A phenylalanine in a loop near the C-terminus was the most distinctive residue of this site on YabP, a sporulation protein from Eubacteriales. The binder was a 122-residue nanobody, numbered here sequentially along its chain, as is the target. All structures and all statements about binding came from computation, not experiment.

Target sequence: MDTKKHTLSMIERKRLVITGVKEVFSFDEEEIELEIFEEGYMFLQGMDLHIVKMNVDTGELVVEGLISEIAYEEITTKKKSSVFGFFNK

Starting nanobody: DVQLVESGGGSVQAGGSLRLSCAASGRTSSLITMAWFRQAPGKEREFVVAIYVGGSSTSYADSVKGRFTISVDNAKDTVYLQMNSLKPEDTAVYYCAAAGLITILREDYDYWGLGTQVTVSS

Backbone model:
Amino acid sequence: MDTKKHTLSMIERKRLVITGVKEVFSFDEEEIELEIFEEGYMFLQGMDLHIVKMNVDTGELVVEGLISEIAYEEITTKKKSSVFGFFNK
Amino acid sequence: DVQLVESGGGSVQAGGSLRLSCAASGRTSSLITMAWFRQAPGKEREFVVAIYVGGSSTSYADSVKGRFTISVDNAKDTVYLQMNSLKPEDTAVYYCAAAGLITILREDYDYWGLGTQVTVSS
Repeated sequence: MDTKKHTLSMIERKRLVITGVKEVFSFDEEEIELEIFEEGYMFLQGMDLHIVKMNVDTGELVVEGLISEIAYEEITTKKKSSVFGFFNK
Repeated sequence: DVQLVESGGGSVQAGGSLRLSCAASGRTSSLITMAWFRQAPGKEREFVVAIYVGGSSTSYADSVKGRFTISVDNAKDTVYLQMNSLKPEDTAVYYCAAAGLITILREDYDYWGLGTQVTVSS
């Protein structure tokens, strides 16, 4: 299975399945920030966004909410991941 | 392994408040998400709220938005659920749960507490 192949599948602007996800940097109900293998940074904008599941084995991310914008940005400054163990230990 | 111990449940009248605690111990460094689920008699266990790594983000079920607040005390390895404006419909056993990935899906949570009863009378 090619975990680096990037696709987007969206239903009704309410459910988005993203493949090729390398890392989730941050997320809240209005914005989600990701890195995509071979594609750089990706930003989602919307309302009531939440991550249903981030499957680290396949690089698949499932997002629900109302999606208003999907944008890509070239990597010019490497972002530091905020994802450590839950209690920062 | 991870152990989760809930406390703070009890009985209150509608409109009241309760604060639940979930103390985590063991190999907590692998956890990414902690959440509260609840189960009312005769119903399936349902998602209430999740809090992600270090308190960086939260997800609330629509039925509790604006009334419930989740928070974390990293120094004590403890997650809290402040429940305000309680309704009889909030009556349930509340379970603390933890997962090694970002998820709201019940089946992805590997660690569960034994639950704490919350009863809201009209």

That phenylalanine, target F86, and its neighbour F87 lay against the nanobody's CDR1, CDR2 and framework. CDR2 also covered target F27. CDR3 ran alongside a target strand, forming backbone hydrogen bonds with its V52 and M54 and a salt bridge with its K53. The starting design served as the first lead, and each trial was built on and compared with the current lead.

In trial 1, T103->I in CDR3 sent computed binding sharply down. The threonine had hydrogen-bonded to the backbone of target V52, whereas the variant could not be placed reliably. Isoleucine keeps the branched shape but lacks the hydroxyl, so losing that bond may have contributed.

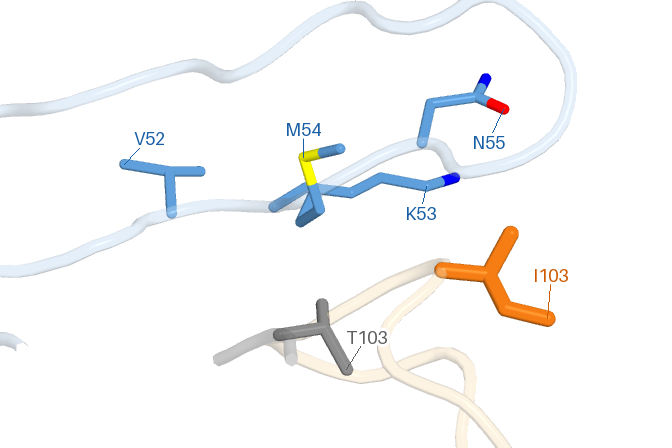
Binder T103->I laid onto the earlier pose near target V52, K53 and M54, with the old side chain gray, the new one orange and target residues blue. These views use one predicted model apiece and draw its polar contacts as dashes; the discussion ignores those that don't recur across predictions.

Trial 2 combined S29->P + V53->G, and computed binding went up. In CDR1, the serine had grazed target G85, and the proline grazed target N88 instead. In CDR2, the valine had packed against target F84 and F86, which the glycine only brushed. Binder I102 gained packing with target V24, and binder T103 with target K53, while framework N74 and V79 lost their contacts with target F87 and F86, respectively. Proline stiffens a loop and glycine loosens one, so the loops may have settled differently, but neither change could be credited alone. Both entered the current lead.

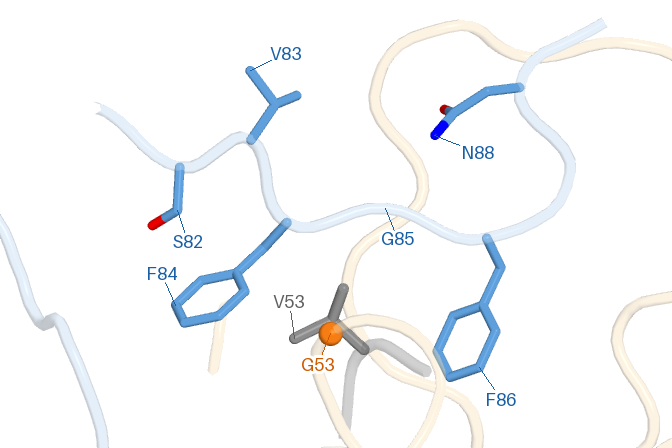
Binder V53->G beside the target loop, including F84, G85 and F86.

Y52->F, in trial 3, left computed binding essentially level. Both CDR2 rings rested on target F27, suggesting that the tyrosine hydroxyl added little. A new backbone hydrogen bond between binder G54 and target F84 brought no clear benefit, and the tyrosine stayed.

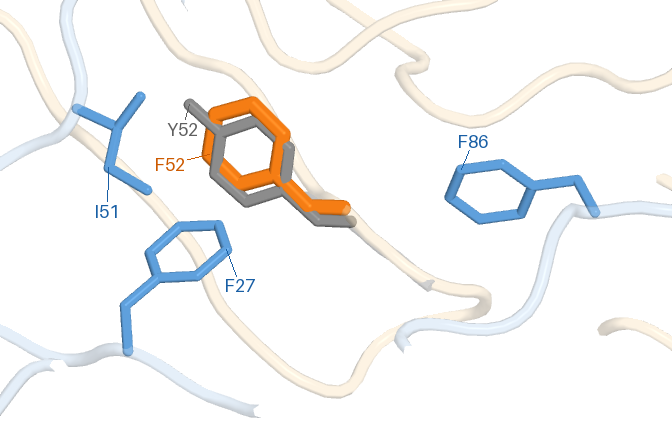
Binder Y52->F with target F27, I51 and F86.

With I32->Y + G53->V in trial 4, computed binding fell steeply. In the current lead, I32 of CDR1 packed against target F84 and binder G53 sat at the edge of the same loop; the variant had no dependable pose. Valine had been accommodated in the starting design, which cast some suspicion on the bulky tyrosine, although the two were not separated.

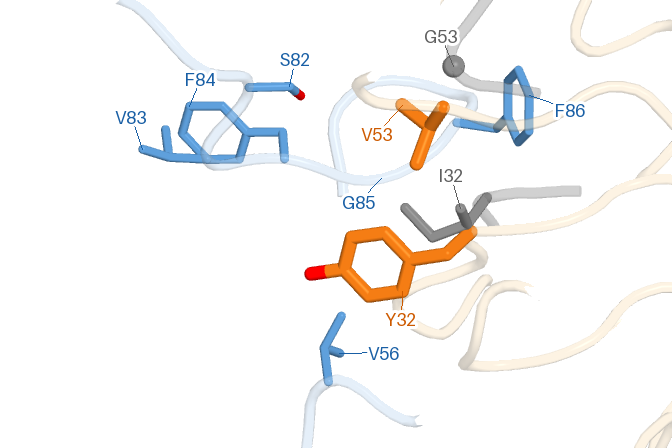
Binder I32->Y + G53->V near target V83, F84, G85 and F86.

Trial 5 tested Y52->L + I102->F, and computed binding went down. Binder residue 52 traded target F27 for F84. The new CDR3 phenylalanine kept the isoleucine's contact with target I51 and its backbone bond to target M54, but left target V24 and F27 for F84. The pose shifted, and binder A24, L31 and M34 lost contacts with target F86 or F87. New contacts from binder S57 to target V83 and binder L101 to target N55 apparently did not compensate, and both changes were dropped.

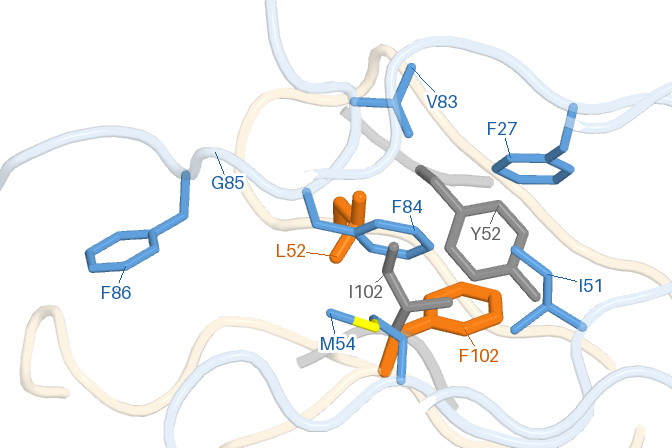
Binder Y52->L + I102->F with target F27, I51, M54 and F84.

A large drop in computed binding followed P29->V + Y52->W in trial 6. The proline had only skimmed target N88, while the tyrosine had covered target F27. No trustworthy complex emerged. Tryptophan may have been too large for a place that accepted tyrosine and phenylalanine, or CDR1 may have missed the proline's rigidity.

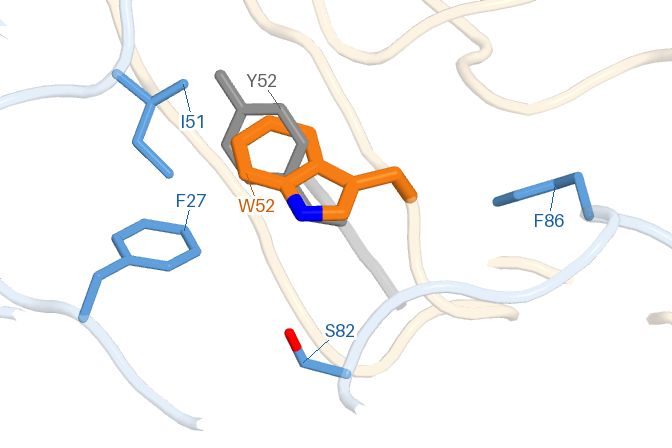
Binder Y52->W near target F27, I51 and F86.

In trial 7, T103->S took computed binding far down. The threonine packed against target K53 in the current lead, and the serine variant's placement was uncertain. Serine retains the hydroxyl but lacks the methyl group. Together with the isoleucine result, this suggested that both threonine's shape and its polarity mattered.

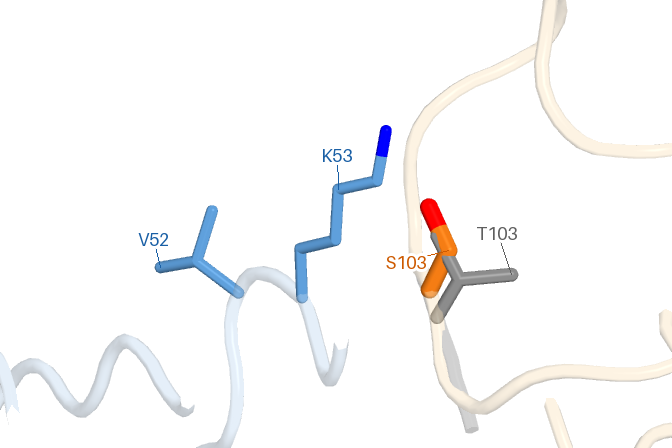
Binder T103->S beside target V52 and K53.

Trial 8 paired T103->L + D108->E, and computed binding dropped heavily. Both original CDR3 residues lay against target K53, with the aspartate forming a salt bridge to it. The variant gave no reliable binding mode. Glutamate preserves the charge at a longer reach, but its effect could not be judged alongside another replacement of the sensitive threonine.

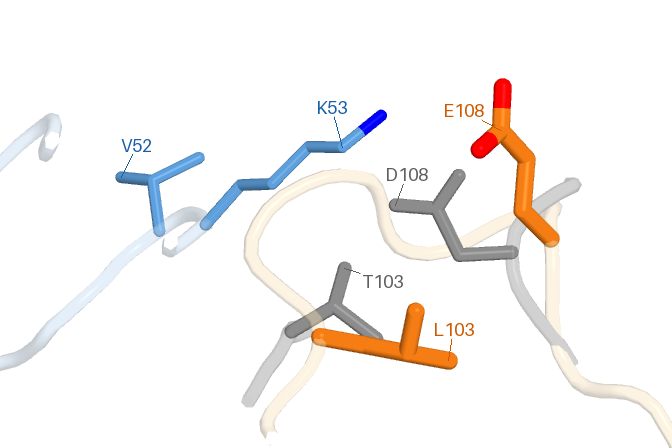
Binder T103->L + D108->E laid onto the earlier pose, with target V52 and K53.

For L31->I + L105->P, trial 9, computed binding went down by a wide margin. Binder L31 in CDR1 had made a backbone hydrogen bond with target F86 and packed against target F87, while L105 in CDR3 had covered target V52 and K53. The variant's pose was unresolved. Isoleucine branches close to the backbone and proline removes a backbone hydrogen-bond donor, so either might have disturbed its loop's pairing with the target.

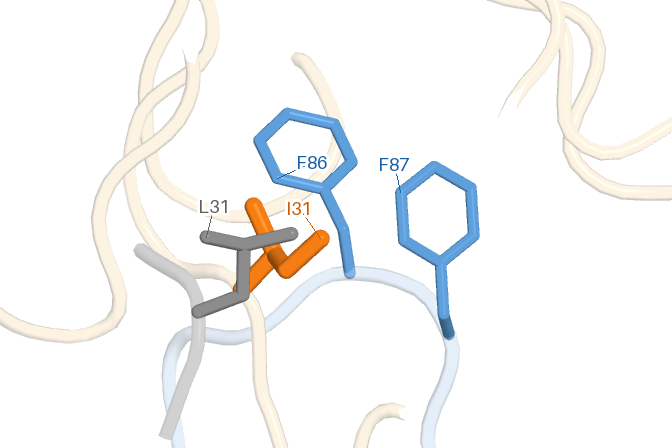
Binder L31->I laid onto the earlier pose, with target F86 and F87.

Trial 10 made the single change L31->F, and computed binding rose. The backbone bond to target F86 persisted, while side-chain packing moved from target F87 to F86. Binder S30 also gained a hydrogen bond to target N88, and binder I102 reached target V83. A broad aromatic ring probably suited the target phenylalanine better than leucine had. This variant became the current lead.

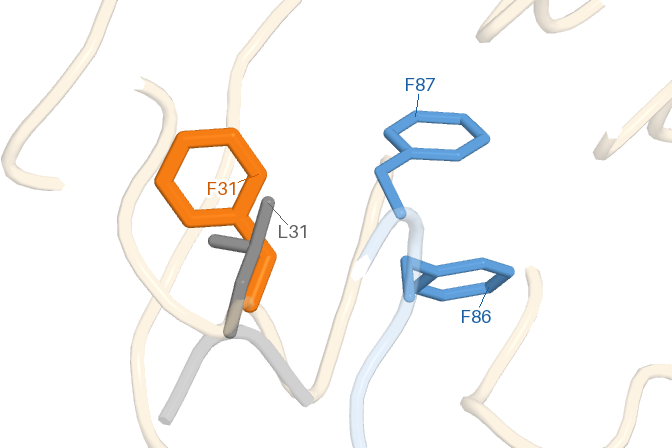
Binder L31->F with target F86 and F87.

M34->F + S59->Y, in trial 11, made no appreciable difference to computed binding. The CDR1 phenylalanine lay against target F86 and F87, as the methionine had. In CDR2, the serine had scarcely reached target H50, whereas the tyrosine both packed against it and hydrogen-bonded to it. Binder N74 regained target F87, and binder I102 lost target V83. The added contacts yielded no net gain, and neither change was kept.

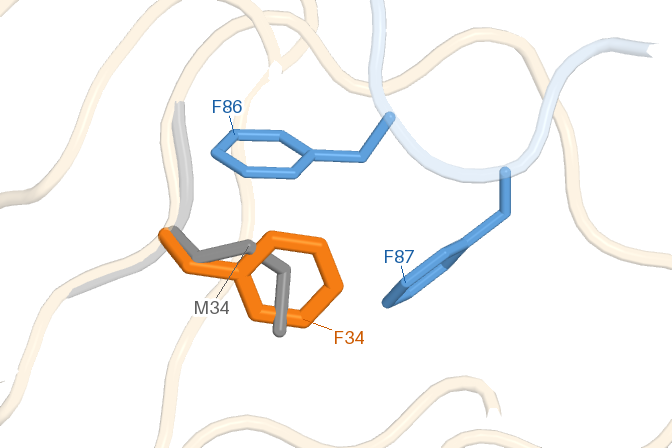
Binder M34->F with target F86 and F87.

In trial 12, F31->E drove computed binding steeply down. The phenylalanine had engaged target F86 through both ring and backbone, but with glutamate no credible pose was found. A carboxylate is costly to bury against an aromatic ring, which probably explained the loss. The phenylalanine stayed.

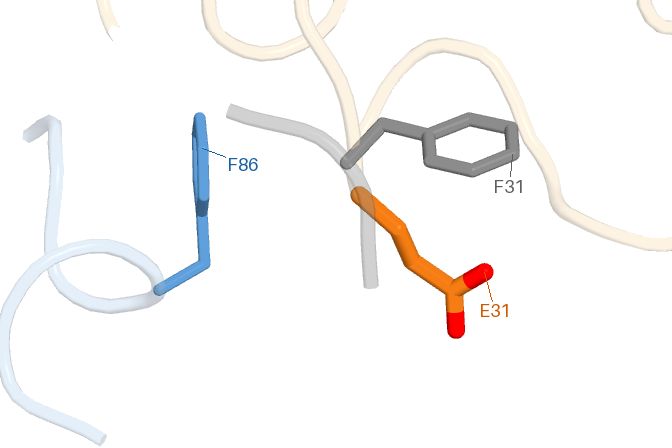
Binder F31->E beside target F86.

T103->Y, tested in trial 13, brought a large fall in computed binding. In the current lead, the threonine hydrogen-bonded to the backbone of target V52 and packed against target K53. The tyrosine variant could not be positioned with confidence. Its hydroxyl sits at the far end of a large ring, presumably unable to substitute for a compact polar group beside the strand.

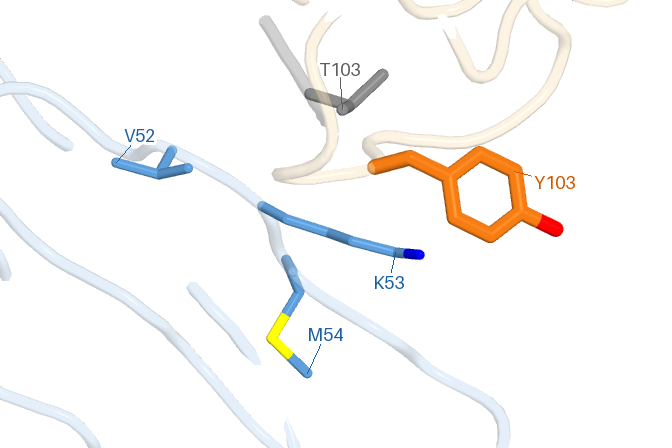
Binder T103->Y laid onto the earlier pose, with target V52, K53 and M54.

Trial 14 introduced T33->R in CDR1, and computed binding went far down. The threonine had made only glancing contact with target F86, yet the arginine variant lacked a reliable pose. So slight a contact did not explain the result, though a long, charged side chain may have had no room beside the aromatic cluster.

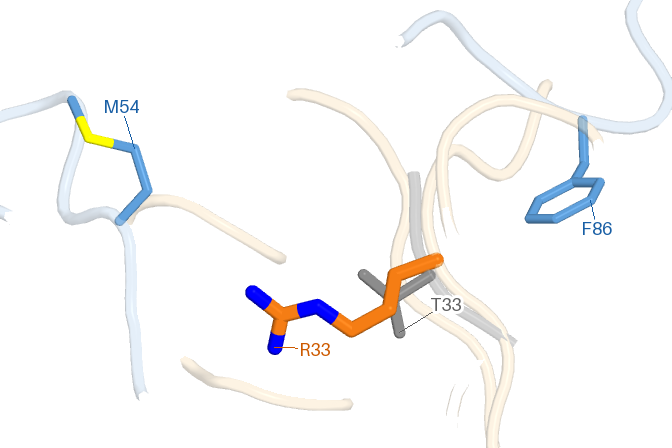
Binder T33->R laid onto the earlier pose, with target M54 and F86.

With S30->E + G53->L in trial 15, computed binding went up. Binder residue 30 exchanged a hydrogen bond to target N88 for packing against target G85. The glycine had brushed target S82, V83, F84 and F86; the leucine lightly touched target V24, F25, F27, F84 and F86. Binder I102 lost target V83. Leucine may have loosely filled a nonpolar space between the target's strand and loop, but its contacts were faint and its effect was not isolated from the glutamate's. Both changes joined the current lead.

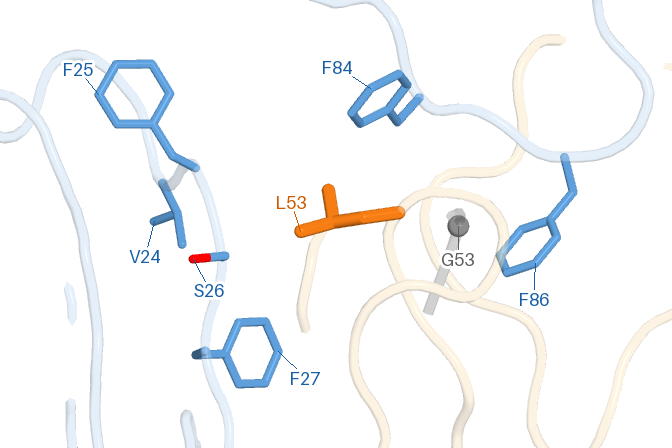
Binder G53->L among target V24, F25, F27, F84 and F86.

Trial 16 applied G54->R + S57->A in CDR2, and computed binding declined sharply. The glycine's backbone had hydrogen-bonded to target F84, whereas the arginine held no persistent contact. The alanine still packed against target F27 but lacked the serine's hydrogen bond to that residue's backbone. The pose moved, separating binder A24, E30 and F31 from their partners in the target loop. Crowding by arginine, loss of the hydroxyl, or both could have been responsible, and the changes were discarded.

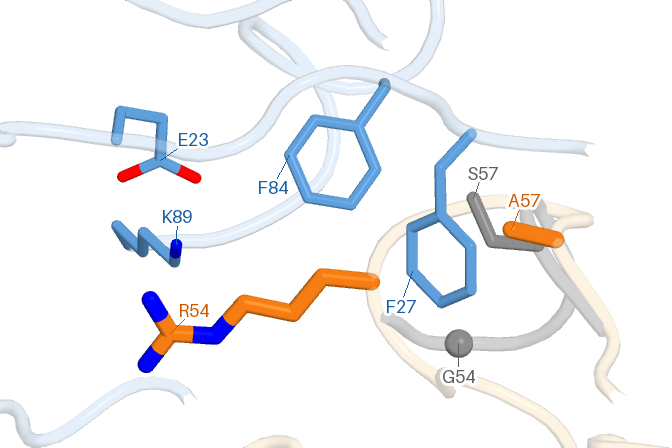
Binder G54->R + S57->A, with the old binder laid onto the new pose, near target E23, F27, F84 and K89.

In trial 17, M34->Q + L53->Y pushed computed binding far down. The methionine had packed against target F86 and F87, and the leucine had lightly touched the nearby nonpolar residues. Neither replacement kept a steady contact. The pose shifted, and binder A24, E30 and F31 again lost their hold on the target loop. A polar amide probably suited the phenylalanines poorly, although the tyrosine's bulk may also have interfered. Neither change was retained.

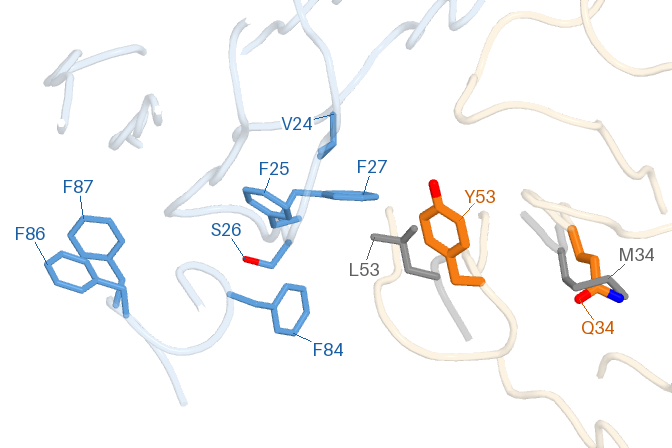
Binder M34->Q + L53->Y near target F25, F27, F84, F86 and F87.

The best design overall came from trial 15 and differed from the start by S29->P + S30->E + L31->F + V53->L. Its computed binding was far above that of the starting design, and its interface was predicted with confidence.

Final nanobody: DVQLVESGGGSVQAGGSLRLSCAASGRTPEFITMAWFRQAPGKEREFVVAIYLGGSSTSYADSVKGRFTISVDNAKDTVYLQMNSLKPEDTAVYYCAAAGLITILREDYDYWGLGTQVTVSS

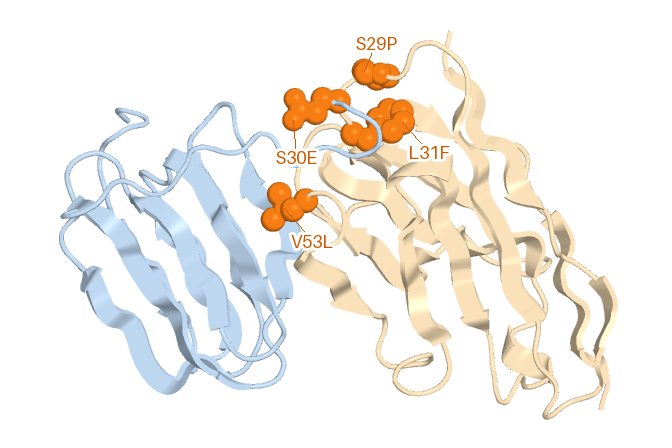
The final complex, with the target pale blue, the binder pale orange and side chains differing from the start as orange spheres.

The predictions favored a nonpolar cradle for target F86 and F87, formed by binder A24, F31, M34, I51, V72 and V79. Phenylalanine at binder position 31 was the only improvement isolated to a single change, and methionine or phenylalanine appeared acceptable at position 34. Backbone bonds from binder F31 and G54 secured the same target loop. Over target F27, the models favored tyrosine or phenylalanine at binder position 52, supported by binder S57 and I102. Binder P29, E30 and L53 were favored only as parts of paired changes.

Along the target strand, the predictions favored the original CDR3: I102 and I104 pairing with the target backbone, L101 and L105 supplying nonpolar packing, and D108 meeting the charge of target K53. They argued against replacing binder T103, since smaller, nonpolar and aromatic substitutes all fared poorly, and against glutamate at binder position 31 or arginine at 33. Less certainly, because the changes came in pairs, they discouraged a polar residue at binder position 34, proline at 105, and very bulky side chains at 32, 52, 53 and 54.